# Mutating a minibinder against very short patch repair endonuclease

The starting design was an 82-residue helical minibinder, modelled against very short patch repair endonuclease, a bacterial DNA repair enzyme.

Target sequence: MTDTLSRARRSWNMRRIRSKNTRPEQAVRSLLHRAGFRFTVNGPLNRSLPGKPDLVLPRFKIAVLVHGCFWHRHEDCKYAYMPKSRVEFWKEKFRKNVQRDREVVTLLKEAGWQPFVVWECQLKRDTEHVLERFKDMAQKHTNECVESGRAL

Starting binder: GVQDIIDFAKDFLLEFYEEFGVDPDHMIDVYESLEESKTLEEIKQAVRDFLAKLEADDSYTDKEFMALFLDDLFKILDELAQ

Predicted complex (target, then binder):
Amino acid sequence: MTDTLSRARRSWNMRRIRSKNTRPEQAVRSLLHRAGFRFTVNGPLNRSLPGKPDLVLPRFKIAVLVHGCFWHRHEDCKYAYMPKSRVEFWKEKFRKNVQRDREVVTLLKEAGWQPFVVWECQLKRDTEHVLERFKDMAQKHTNECVESGRAL
Amino acid sequence: GVQDIIDFAKDFLLEFYEEFGVDPDHMIDVYESLEESKTLEEIKQAVRDFLAKLEADDSYTDKEFMALFLDDLFKILDELAQ
């Protein structure tokens, strides 16, 4: 029998445990902060947007999703190791995660937001490229605003 | 490096917590032990100590599945360290 009566308690305790975390989330916060971007991490939009993004940048309509490579199945990544035992359990768990990730991206785009997915491994050894990708996305939004709503 | 393996273990154990809902104090303890670890063996020992605490607590009914889940972690840690 599953312990369904404890699920709300586990959710609250999960937030406590996450507050002791996490190098990837802290890394992306630091990267964007040092580059001069302003964002929220626990604001109303972080809680209400699809996927509950780790960072939200309203000026650019960007929602940042930090993905652990194992759980979100980063292709061609050492950390997306496929367990060799209990294979059917792991395949189904990964399938559900990937499906949810696709749905989150679709819902964010439908709500007018740009999802920015960054992988944990990229934050460890490729932060300059992550920042370049982010700046490109922010610049694309600015260009679209100029083209569609020029204030002259 | 060792910090990469620590980060992986913490993320794996977060999913373990979502799956099994163990006492959050055990989760905090293992996270602290992992942060102090400097070798693969110390990382594995932190996880073994965590499992031992769960096995000693008679209130848990899913101990066999908990052990299988963590056995998967031990195998993955060995692969990542190579």

The binder rested mainly on its first and fourth helices. Its Phe8, Phe12, Phe69 and Ile76 covered an aromatic patch formed by target Phe70, Trp71, Tyr81, Phe89 and Trp90. Around them, binder Asp4, Asp7, Glu19 and Asp72 made salt bridges with target Lys124, Arg23, Lys93 and Arg86, respectively.

Every structure and effect on binding here came from computation, not experiment. Each variant was built on and compared with the current lead, the best design up to that point.

## Y31F and F69W

Together, Y31F and F69W were predicted to enhance affinity over the starting design. On binder helix 2, Phe31 lay against target Ile17, as the tyrosine had. On helix 4, Trp69 kept the phenylalanine's contacts with target Phe89 and Trp90 and also reached Trp71 and Lys93, while binder Asp7 stopped packing against target Arg23. The larger ring plausibly covered the aromatic patch better, though this pair alone could not assign credit. Both mutations were carried forward.

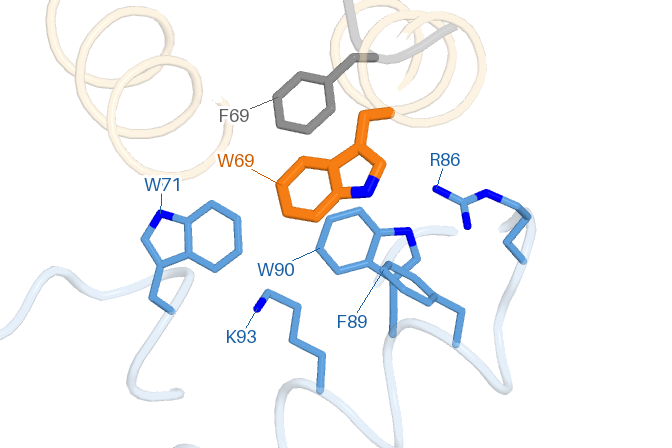
F69W beside target Trp71, Phe89, Trp90 and Lys93, with the old side chain in gray, the new one in orange and target residues in blue. Dashes in these pictures mark polar contacts in a single prediction; only those that persist from model to model count as bonds in the text.

## W69E and D72E

The variant with W69E and D72E was modelled to bind far less tightly than the current lead. Binder Trp69 had covered aromatic rings, while Asp72, also on helix 4, had hydrogen-bonded to target Ser85 and Trp90 and paired with Arg86. The variant could not be placed reliably, so losing those interactions was only a likely explanation.

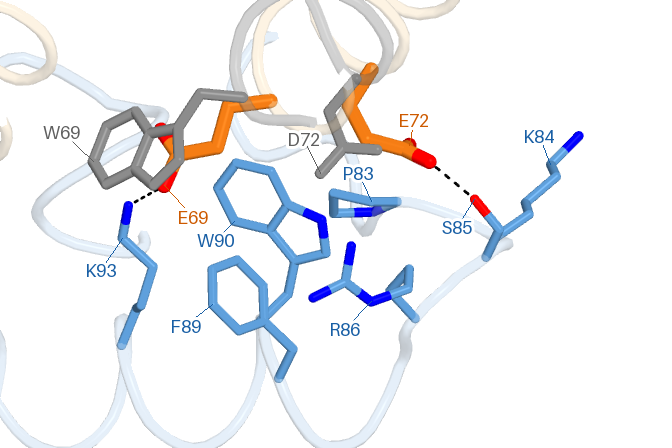
W69E and D72E with target Ser85, Arg86, Phe89 and Trp90.

## E79Y

I'd call E79Y a winner for predicted binding. On binder helix 4, Glu79 had touched target Tyr81 and formed a salt bridge with Lys84. Tyrosine gave up the bridge but stayed against Tyr81, suggesting that ring-to-ring packing was worth more here than the charge pair. This variant became the current lead.

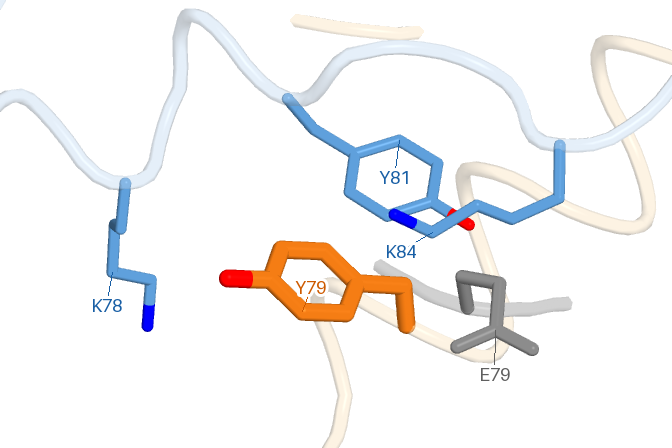
E79Y near target Lys78, Tyr81 and Lys84.

## F12K

F12K brought a large loss in predicted affinity. From binder helix 1, Phe12 had nestled among target Phe70, Trp71 and Trp90. No trustworthy arrangement emerged for the lysine variant, but burying a charge among those rings would probably be costly.

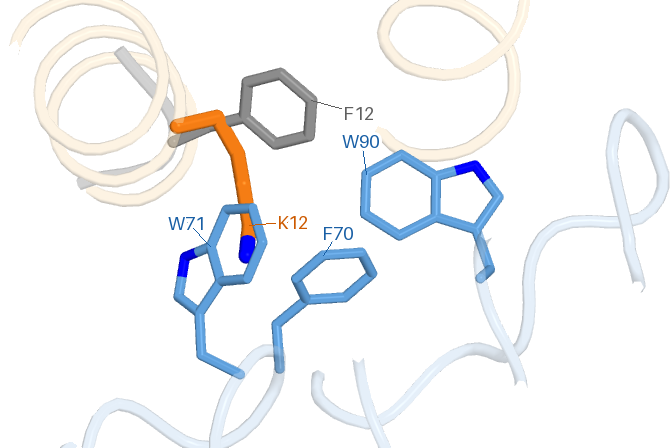
The F12K variant laid onto the earlier design's pose, with target Phe70, Trp71 and Trp90.

## K75E

With K75E installed, the design was expected to be a superior binder. Lys75 on binder helix 4 had hydrogen-bonded to target Ser85. Glutamate bonded to target Tyr81 and Ser85 and to the backbone of Lys84 and Ser85, while packing against Tyr81, Pro83 and Lys84. A carboxylate can accept hydrogen bonds from backbone amides, which likely suited this loop. The mutation was kept.

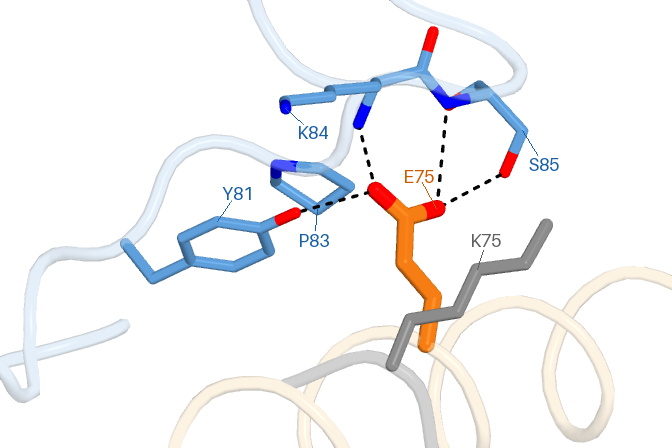
K75E beside target Tyr81, Pro83, Lys84 and Ser85.

## Y79K

Compared with the current lead, Y79K was predicted to reduce affinity. Binder residue 79 still touched target Tyr81, but a flexible lysine presumably made a poorer partner than a flat ring. Its charge may also have been unwelcome near target Lys78. The tyrosine stayed.

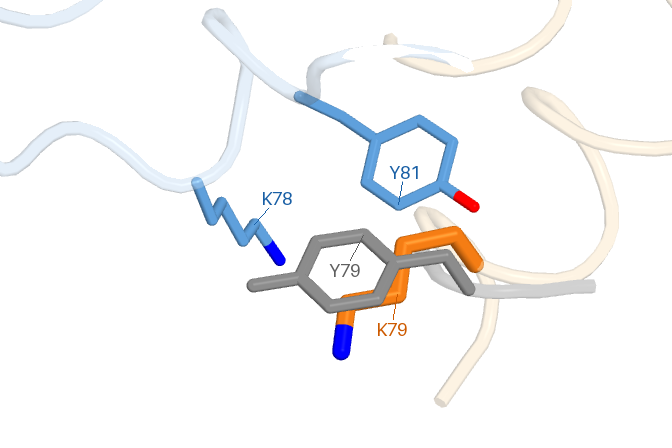
Y79K with target Lys78 and Tyr81.

## F31Y

The F31Y reversion bound about as tightly as the current lead in the calculations. Binder Phe31 had contacted target Ile17 and Asn21, whereas tyrosine found no consistent partner. The indifference to this swap suggested that F69W had supplied the earlier paired gain, although the surrounding design had since changed. Phe31 remained.

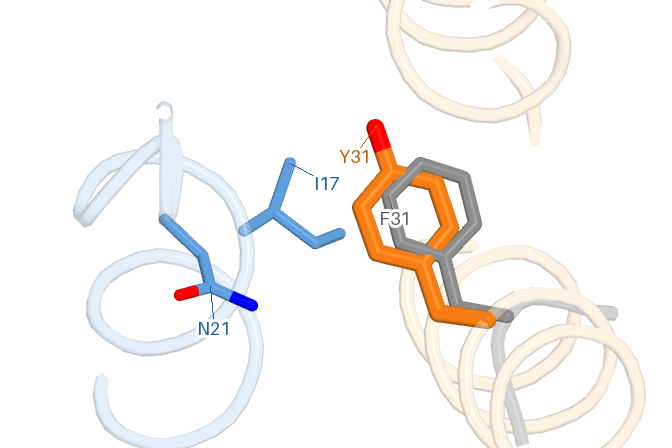
F31Y near target Ile17 and Asn21.

## D25Q

I'd rate D25Q neutral for predicted binding. On binder helix 2, Asp25 had hydrogen-bonded to target Asn13, and glutamine made no lasting contact. Other interactions shuffled: binder Glu18 traded its bridge to target Arg18 for packing against Met14, and binder Pro24 left target Arg10 and Met14. This edge seemed adaptable, and the mutation was not kept.

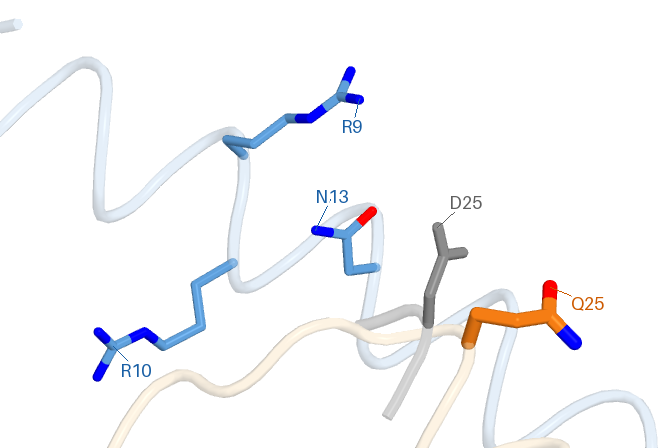
D25Q with target Arg9, Arg10 and Asn13.

## E18K

E18K left predicted affinity roughly level. Reversing this charge on binder helix 1 removed the salt bridge to target Arg18 and left the lysine without a regular partner, while binder Leu14 picked up target Ile17. Salt bridges open to water often contribute little, which may have applied here. The current lead stood.

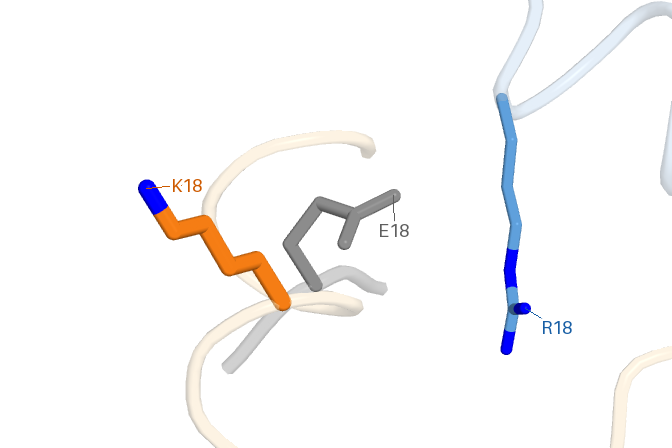
E18K beside target Arg18.

## D25T

With D25T in place, the design was computed to be an equivalent binder. Like glutamine, threonine lost the hydrogen bond to target Asn13 without replacing it, and binder Pro24 again left target Arg10. Both results suggested that the bond was dispensable. Asp25 was retained.

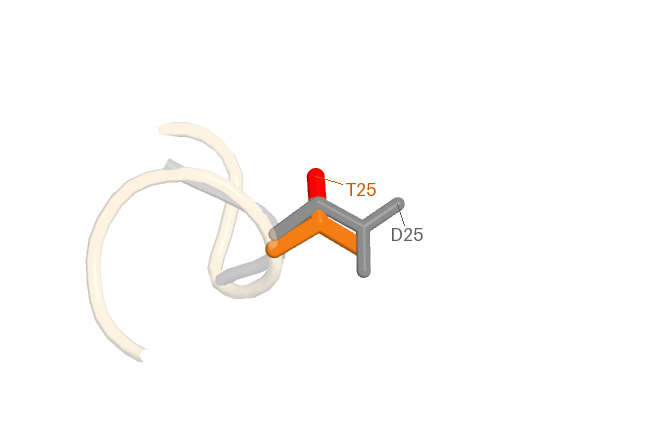
D25T, with the old binder laid onto the new pose and no target residue close enough to draw.

## E15W

E15W was predicted to reduce affinity sharply. Glu15 on binder helix 1 had rested against target Trp71, and tryptophan reached Phe89 and Lys93 as well. However, binder Trp69 exchanged target Lys93 for Arg86 and Trp90, and binder Asp72 and Glu75 lost hydrogen bonds to target Ser85. The bulky ring may have crowded helix 4 out of its preferred fit, despite adding contacts of its own. It was dropped.

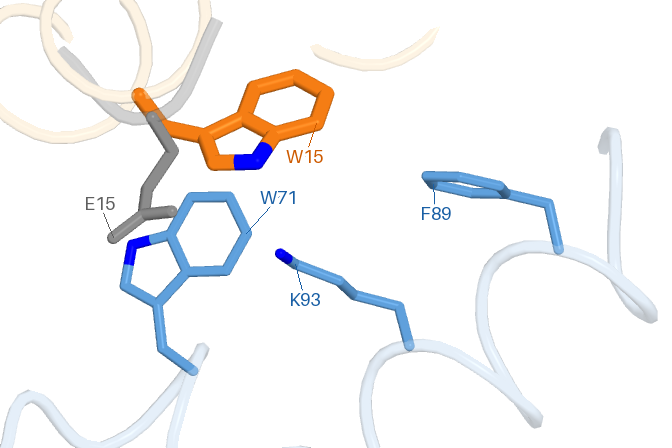
E15W with target Trp71, Phe89 and Lys93.

## I28M and Y79L

The variant combining I28M and Y79L formed a weaker predicted complex than the current lead. On binder helix 2, Ile28 had touched target Asn13 and Ile17, whereas methionine met Arg10. Binder Leu79 stayed against target Tyr81. The whole binder shifted, breaking the bridges from its Asp4 and Asp7 to target Lys124 and Arg23 and separating its Phe12 from target Trp71. Either mutation could have been responsible, and neither was kept.

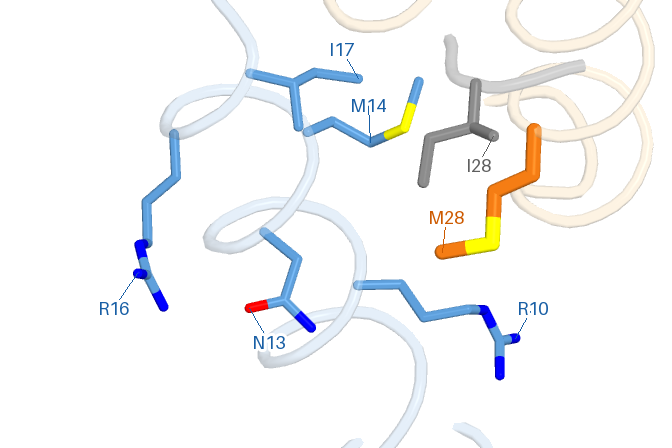
I28M near target Arg10, Asn13 and Ile17.

## K10I

I'd call K10I a draw for modelled binding. Lys10 on binder helix 1 had leaned on target Asn21, while isoleucine made no persistent contact, and binder Pro24 slipped off target Arg10. Neither interaction appeared to matter much. The current lead kept its lysine.

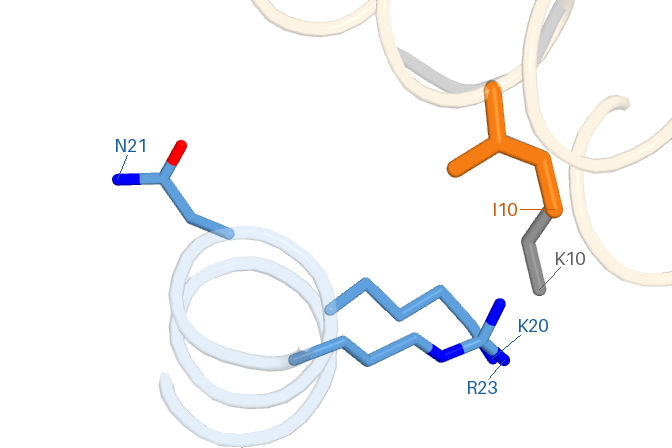
K10I with target Lys20, Asn21 and Arg23.

## F8I and D72M

Pairing F8I with D72M gave a loss in predicted affinity. On binder helix 1, residue 8 moved from target Phe70 to target Tyr79. Binder Met72 lay against target Pro83 and Trp90 but lacked aspartate's hydrogen bonds and its bridge to Arg86. Binder Phe12 also lost target Trp90. Poorer aromatic packing, missing polar bonds or both could explain the result. The pair was set aside.

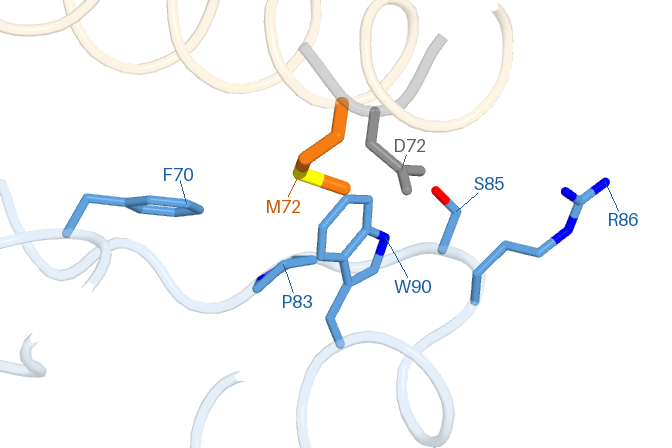
D72M among target Phe70, Pro83, Ser85, Arg86 and Trp90.

## E15V

With E15V, the binder was expected to match the current lead. Valine touched target Trp71 as glutamate had, so the charge seemed unnecessary. Elsewhere, binder Met27 and Trp69 gained contact with target Ile17 and Trp90, respectively, and binder Pro24 lost target Met14. The mutation was not carried forward.

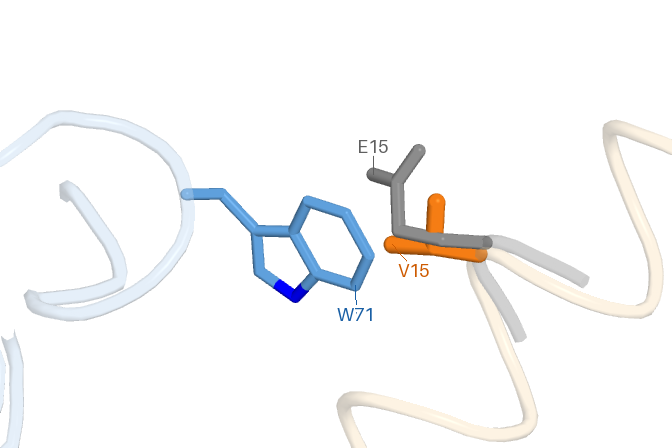
E15V beside target Trp71.

## W69D

Relative to the current lead, W69D was predicted to weaken binding. Binder Trp69 had lain against target Phe89 and Lys93, while aspartate turned to Arg86 and formed a salt bridge. Binder Leu68 lost its own contact with that arginine. The new charge pair apparently could not replace a broad aromatic surface, and Trp69 stayed.

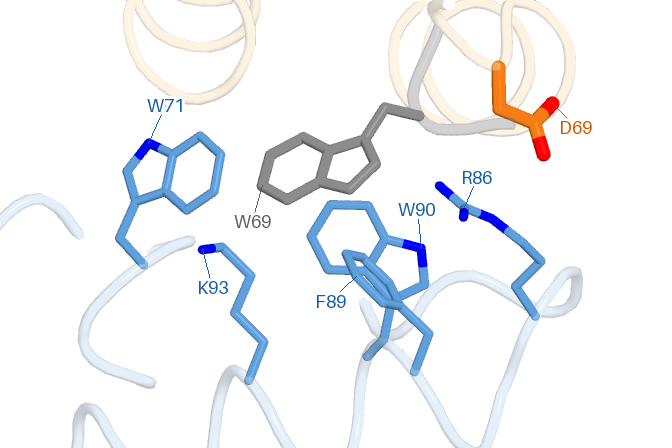
W69D with target Trp71, Arg86, Phe89, Trp90 and Lys93.

## E15G

The E15G variant was modelled to bind more tightly than the current lead. Glycine only grazed target Trp71, where glutamate had packed, but the backbone of binder Asp11 gained a hydrogen bond to that residue. Binder Phe8 also reached target Tyr79, and binder Lys10 bonded to the backbone of target Lys20, while helix 2 shed some contacts. Glycine usually costs helix stability, but here it may have let helix 1 settle closer. This variant became the current lead.

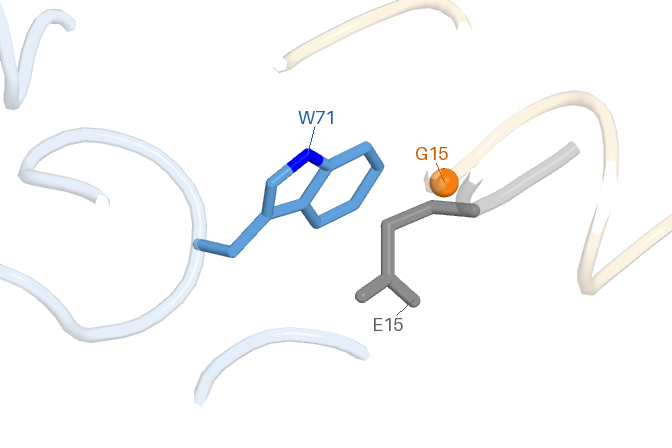
E15G next to target Trp71.

## F65E

I'd judge F65E neutral for predicted binding. Phe65 on binder helix 4 had no stable contact with the target, and glutamate added a salt bridge to target Arg86. That arginine already paired with binder Asp72, so another acid may have offered little. The mutation was not adopted.

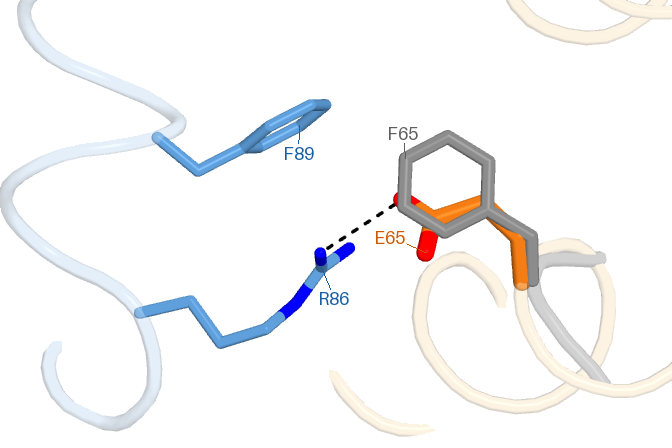
F65E near target Arg86 and Phe89.

## The final design

The best design overall carried E15G, Y31F, F69W, K75E and E79Y. It was predicted to bind far better than the start, with a confidently modelled interface.

Final binder: GVQDIIDFAKDFLLGFYEEFGVDPDHMIDVFESLEESKTLEEIKQAVRDFLAKLEADDSYTDKEFMALWLDDLFEILDYLAQ

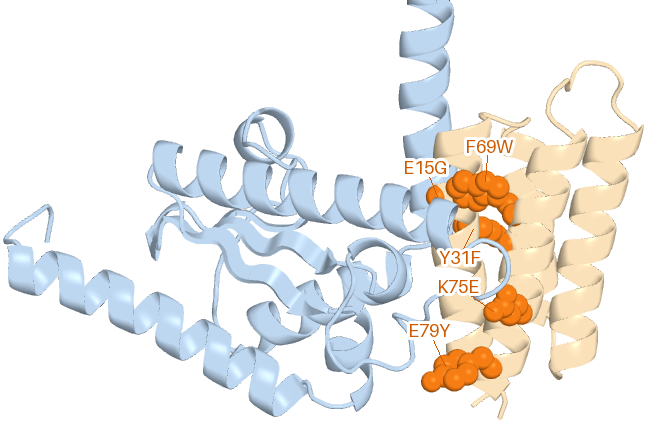
The whole final complex, with the target in pale blue, the binder in pale orange and side chains that differ from the start as orange spheres.

## What this target wants from a binder

The predictions favored aromatic side chains against the target's aromatic surface: binder Phe12 among target Phe70, Trp71 and Trp90, binder Trp69 across target Trp71, Phe89, Trp90 and Lys93, and binder Tyr79 against target Tyr81. Beside this core, they favored leaving room at binder position 15, where glycine did best, valine matched glutamate and tryptophan did far worse.

Along the target loop from Tyr81 to Arg86, they favored hydrogen-bond acceptors, most clearly binder Glu75. Binder Asp72 and, in the core, Phe8 also looked worth keeping, though each was changed only alongside another mutation.

Binder positions 10, 18, 25, 31 and 65 tolerated the substitutions tried. The choices to avoid, by these predictions, were lysine at binder position 12 or 79, an acid at 69 and a bulky ring at 15.